The target is a phosphoesterase from Peptostreptococcaceae.

Target sequence: MKIGFVSDTHGDEESLERAVSFMKDYDAIIHTGDVLSYGYNSPCFLTEYIKTLSNIYFVRGNGDYFDGMTLMNKSIDDFEKIFTFGNLKIFATHGFVHSIEHYKQKASDAKCQILVYGHTHVKKMEKVGDLILLNPGSTSRPRDFIKSFAYLEDDILKLYDLETFEILDQMKVFY

Starting binder sequence: QSLFPPEKDFTEEEKEVSRNLTRIAVENFSGVEDPEEAEKGIKKFLQDLSKYDAFINAIVLEDAFEDALRILRNQ

All structures here are computer models, and every effect on binding is predicted from them rather than measured.

The first mutant combines N20E in the binder's helix 1 with Y52R in helix 2, and it is predicted to bind more weakly than the starting design. Originally, N20 hydrogen-bonds to the backbone of target V97, and Y52 rests against target F79. The mutant cannot be placed reliably on the target, so either new charge could be responsible. The starting design stays.

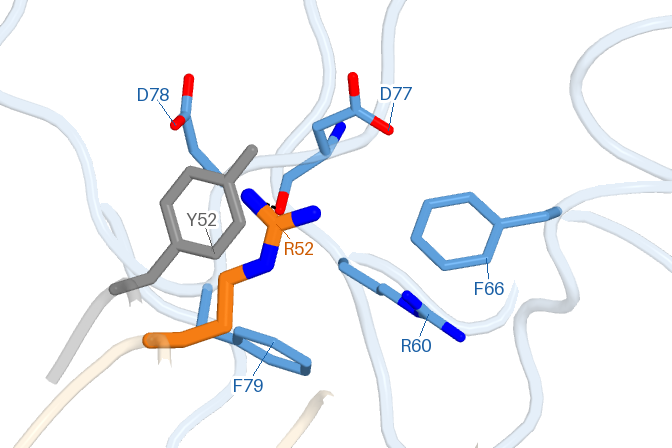
Y52R is shown near target R60, F66, D77, D78 and F79, with the old side chain gray, the new one orange and target residues blue. Here and below, any dashes link polar atoms that lie close in one sampled model; the text follows the consensus of the predictions, so the two can differ.

D48E and Y52L, both in helix 2, together score below the starting design. Binder D48 only grazes target R60 and F79, while Y52 lies against F79. Losing the aromatic ring may matter, but the mutant has no dependable pose and the longer acid could also contribute. Neither substitution is kept.

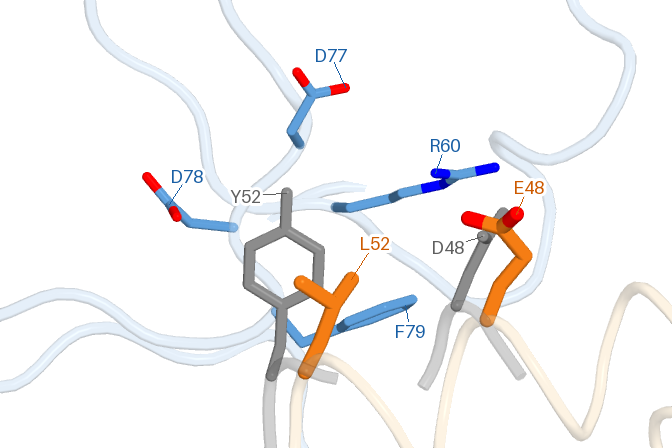
Y52L and D48E appear beside target R60, D77, D78 and F79.

Pairing R23Y with F29L in helix 1 leaves predicted binding about the same. Binder R23 has only a glancing contact with target H119, and F29 has no steady partner at this stage, so there may be little to lose. The mutant's placement is uncertain, and it is set aside.

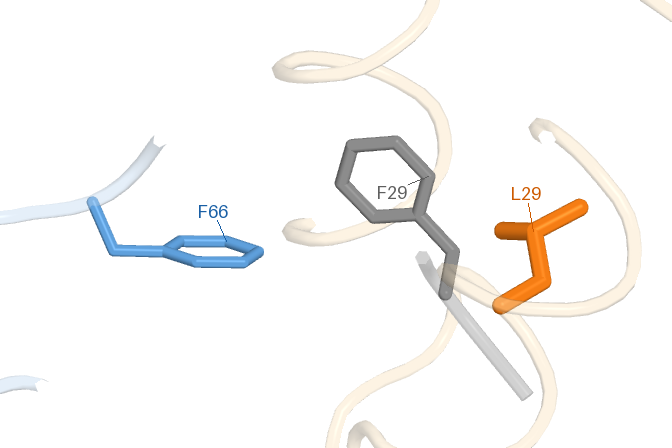
F29L is laid onto the earlier design's pose, near target F66.

With R23E and A25V, also in helix 1, the design again scores level with the start. Neither new side chain holds a target contact, and A25 had none before. Even reversing the charge at position 23 is tolerated, which suggests that its brush with target H119 matters little. The starting design remains the best so far.

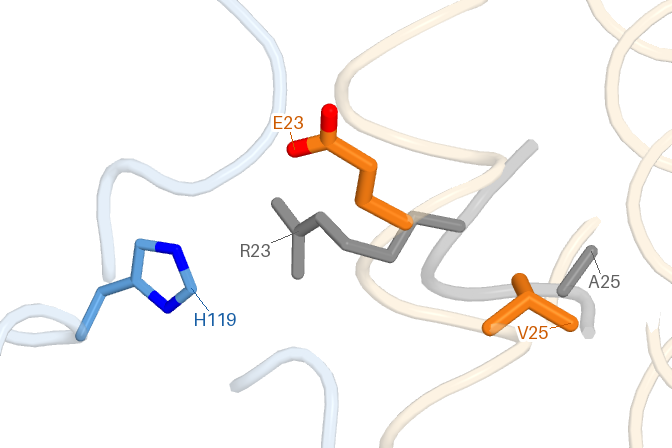
R23E and A25V are shown with target H119.

The I24V mutant, altered in helix 1, is predicted to bind more tightly. Valine sits against target N62 and F96 just as isoleucine does, and binder N28 gains a backbone hydrogen bond to target Y65. Valine is one carbon smaller, which may let the helix settle more comfortably while keeping its nonpolar contact. This becomes the best design so far.

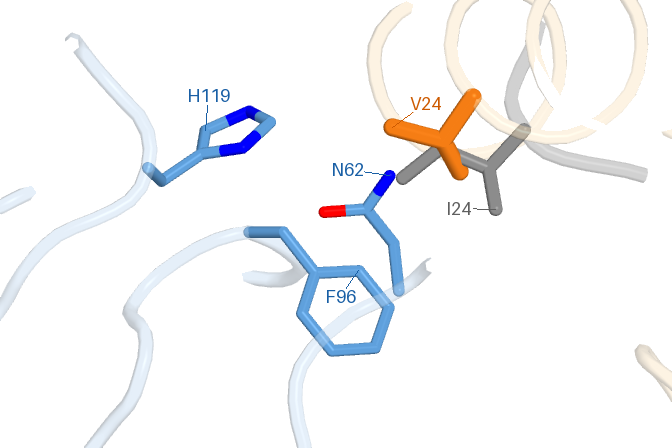
I24V appears with target N62, F96 and H119.

On that background, L49I in helix 2 makes no appreciable difference to predicted binding. Both isomers nestle against target F79 and F96, so this aromatic patch seems to accept either branching pattern. The model also places binder D53 near the like-charged target E80. Leucine stays.

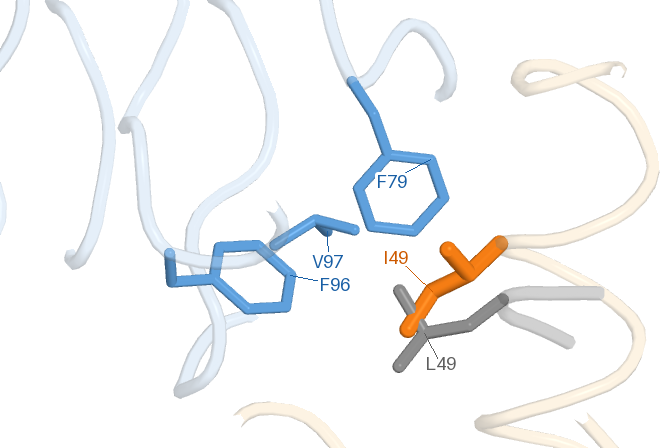
L49I is shown among target F79, F96 and V97.

When F29Y in helix 1 accompanies F45D in helix 2, the modelled interface deteriorates. In the best design so far, F29 touches target Y65, and F45 lies against target N62 and F96. The mutant has no reliable pose. Exchanging a ring for a short, charged side chain beside F96 is a plausible cause, although it is not tested alone. Both substitutions are dropped.

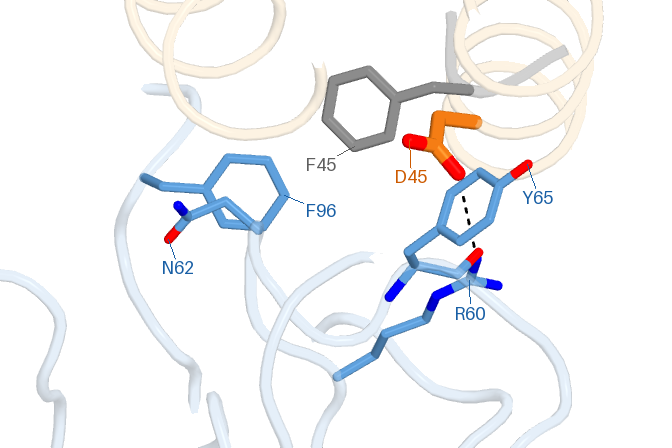
F45D appears near target R60, N62, Y65 and F96.

Y52H in helix 2 scores about the same as the best design so far. Histidine keeps the contact with target F79, suggesting that a smaller ring can do the same job as tyrosine. It is not carried forward.

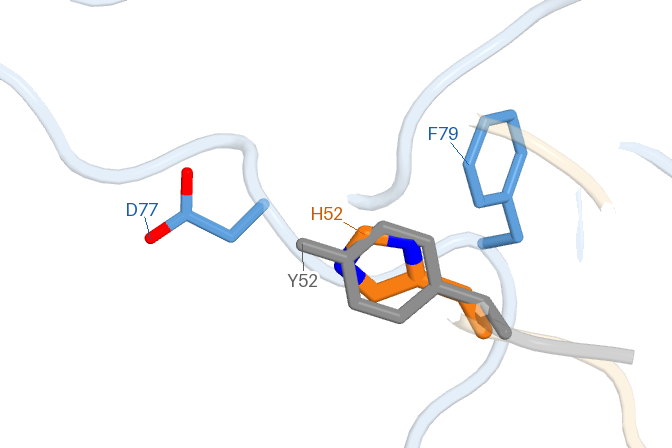
Y52H is shown beside target D77 and F79.

N20T in helix 1 and L49R in helix 2 together are predicted to impair binding severely. They replace both the asparagine that bonds to the backbone of target V97 and the leucine that meets target F79 and F96. No trustworthy pose emerges. Burying arginine in that nonpolar patch would probably be costly, and threonine may be too short to make the hydrogen bond. The pair is discarded.

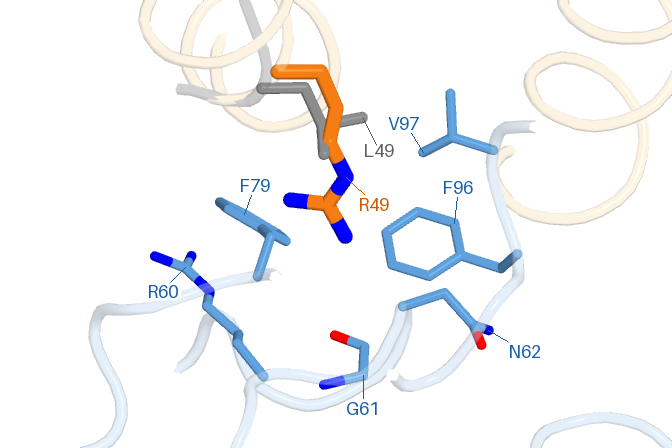
L49R is laid onto the earlier design's pose, among target R60, N62, F79, F96 and V97.

The mutant with N28D in helix 1 and F55D in the loop after helix 2 is predicted to bind much more tightly. N28 contacts target Y65 and the backbone of target N62, whereas D28 hydrogen-bonds to N62 and gives up Y65. F55 leans on target H98, whereas D55 hydrogen-bonds to target H102 and forms a salt bridge with target K106. Binder F29, V32 and E37 also gain contact with target Y40. An acid suits the histidine and lysine pair chemically, but the credit cannot be divided between the substitutions. Both enter the best design so far.

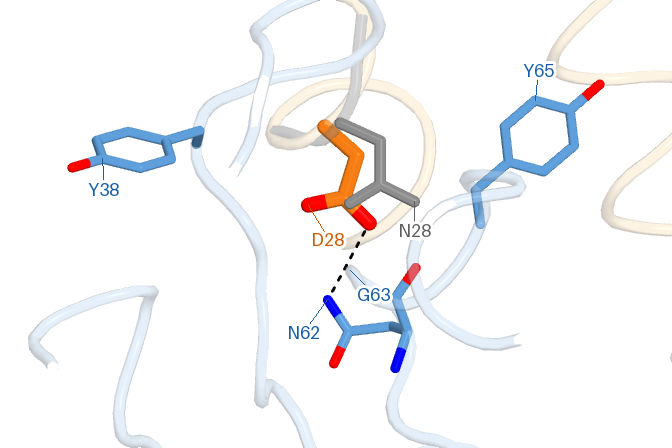
N28D appears with target Y38, N62, G63 and Y65.

E13I in helix 1 scores below this new design. Glutamate here hydrogen-bonds to target H102, while isoleucine cannot and finds no steady contact. Binder V17 also loses target H98, and binder F29 and V32 shift from target Y40 to Y38. The glutamate may therefore help hold the helix in position, and it is retained.

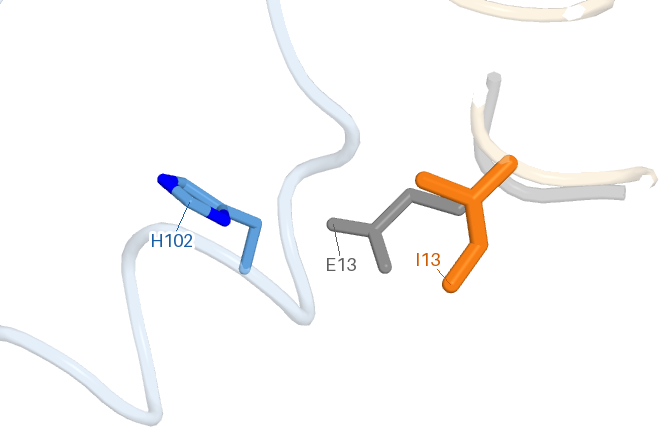
E13I is shown with target H102.

With E37I and L49E, both in helix 2, the modelled interface deteriorates sharply. Beforehand, E37 touches target Y40 and hydrogen-bonds to target N41, while L49 meets target F79 and F96. The mutant cannot be positioned with confidence and is not kept. Both mutants that put a charge at position 49 fare very badly, whereas isoleucine is tolerated. This suggests a need for a nonpolar side chain, although each charge comes with a second substitution.

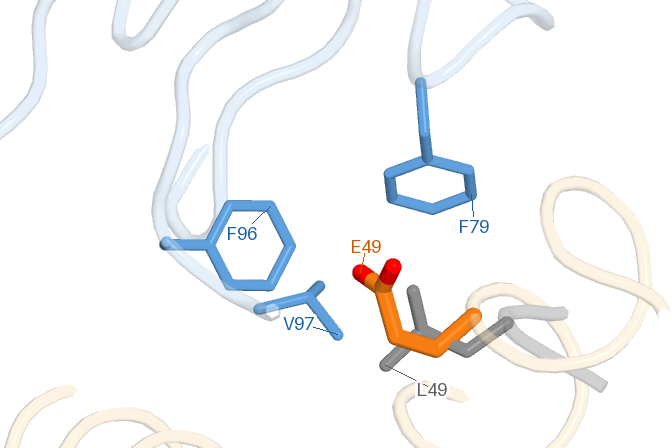
L49E is laid onto the earlier design's pose, beside target F79, F96 and V97.

V17L and V24L, both in helix 1, give a mutant predicted to bind far more weakly. V17 fits against target V97 and H98, and V24 against target N62 and F96. There is no reliable pose to inspect, but crowding is a reasonable inference, since valine also outperforms the larger isoleucine at position 24. The effect at position 17 cannot be separated out. Both valines stay.

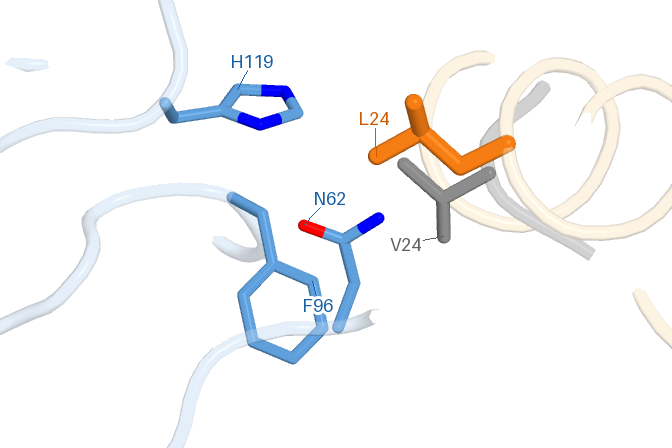
V24L is laid onto the earlier design's pose, near target N62, F96 and H119.

D53K, in the loop after helix 2, is predicted to impair binding. Aspartate sits close to the negative target E80 but hydrogen-bonds to target H98. Lysine forms a salt bridge with E80 and touches target F79 and V97, at the cost of that hydrogen bond. Binder F29, V32 and E37 all lose target Y40, though F29 gains target Y38 and binder Y52 gains target F66. The losses seem to outweigh the better local charge pairing, and D53 remains.

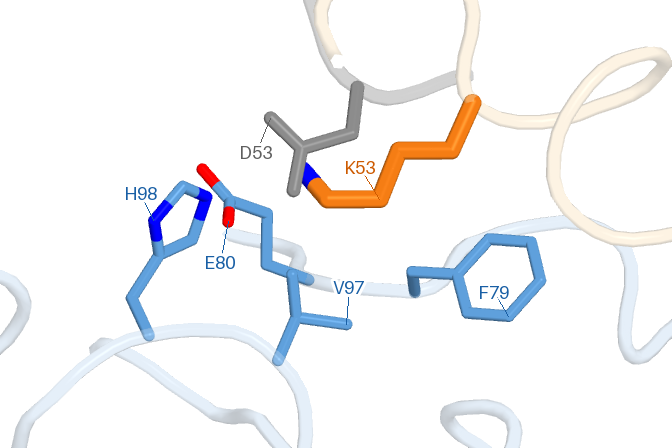
D53K appears with target F79, E80, V97 and H98.

With K44R and Y52Q in helix 2, the modelled interface improves. K44 has no steady partner, but arginine reaches target F66. Y52 lies against target D77 and F79, while glutamine keeps touching F79 and hydrogen-bonds to the backbone of both. Binder L49 also gains target V97. A flexible amide is well suited to exposed backbone, and arginine's flat end can lie against a ring, so either substitution could help. Both are carried forward.

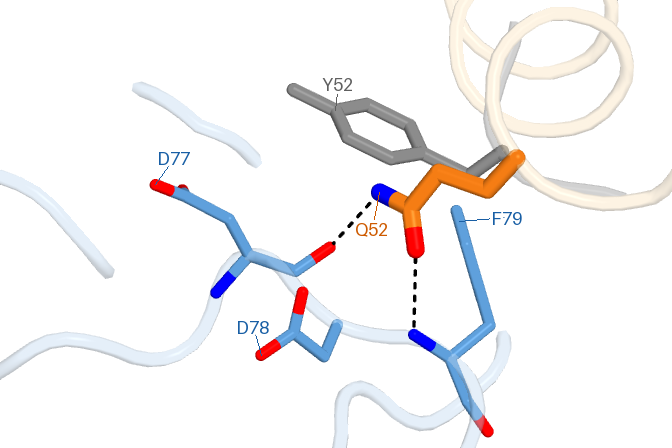
Y52Q is shown beside target D77, D78 and F79.

E66Q in helix 3 leaves predicted binding essentially unchanged. Neither the acid nor the amide makes a lasting target contact, which probably explains the indifference. It is not adopted.

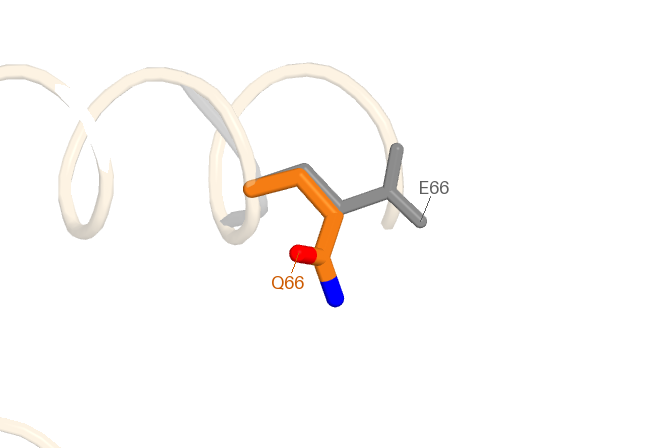
E66Q is shown with no target residue close enough to be drawn.

S18N in helix 1 scores on a par with the best design so far. Although neighbouring binder V17 meets the target, neither serine nor asparagine does so steadily, consistent with adjacent helix positions pointing in different directions. Serine stays.

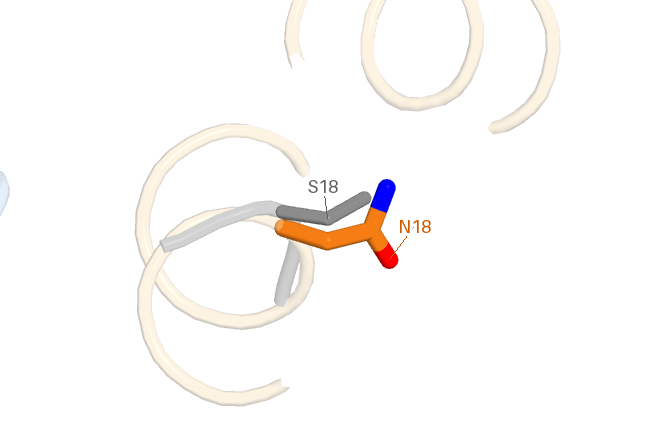
S18N is shown with no target residue near enough to appear.

The best design overall carries I24V, N28D, K44R, Y52Q and F55D. It is predicted to bind much more tightly than the starting design, and its interface is modelled with confidence.

Final binder sequence: QSLFPPEKDFTEEEKEVSRNLTRVAVEDFSGVEDPEEAEKGIKRFLQDLSKQDADINAIVLEDAFEDALRILRNQ

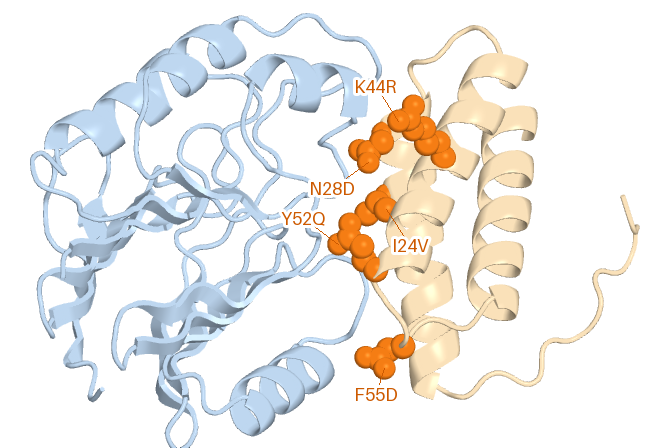
The whole final complex has the target in pale blue and the binder in pale orange, with side chains that differ from the start as orange spheres.

The predictions favor a binder that covers target F79, F96 and V97 with nonpolar side chains, supplied here by V17, L21, V24, F45, L49 and I56. Size matters at binder position 24, where valine beats isoleucine, while position 49 accepts leucine or isoleucine. Binder F29, V32 and E37 extend the interface to target Y40, and R44 reaches target F66.

Around this core, the models favor polar side chains with specific partners. Binder N20 and Q52 offer amides to the target backbone. Binder acids D28, E37 and D53 hydrogen-bond to target N62, N41 and H98 respectively, while binder D48 and D55 form salt bridges with target R60 and K106. Glutamate is also preferred to isoleucine at binder position 13.

The predictions argue against lysine at binder position 53, despite the nearby target acid. On the evidence of paired substitutions, they also discourage charges at positions 45 and 49 and enlarging both valines at 17 and 24. The substitutions tried at binder positions 18, 23, 25 and 66, which have little or no target contact, bring no predicted gain.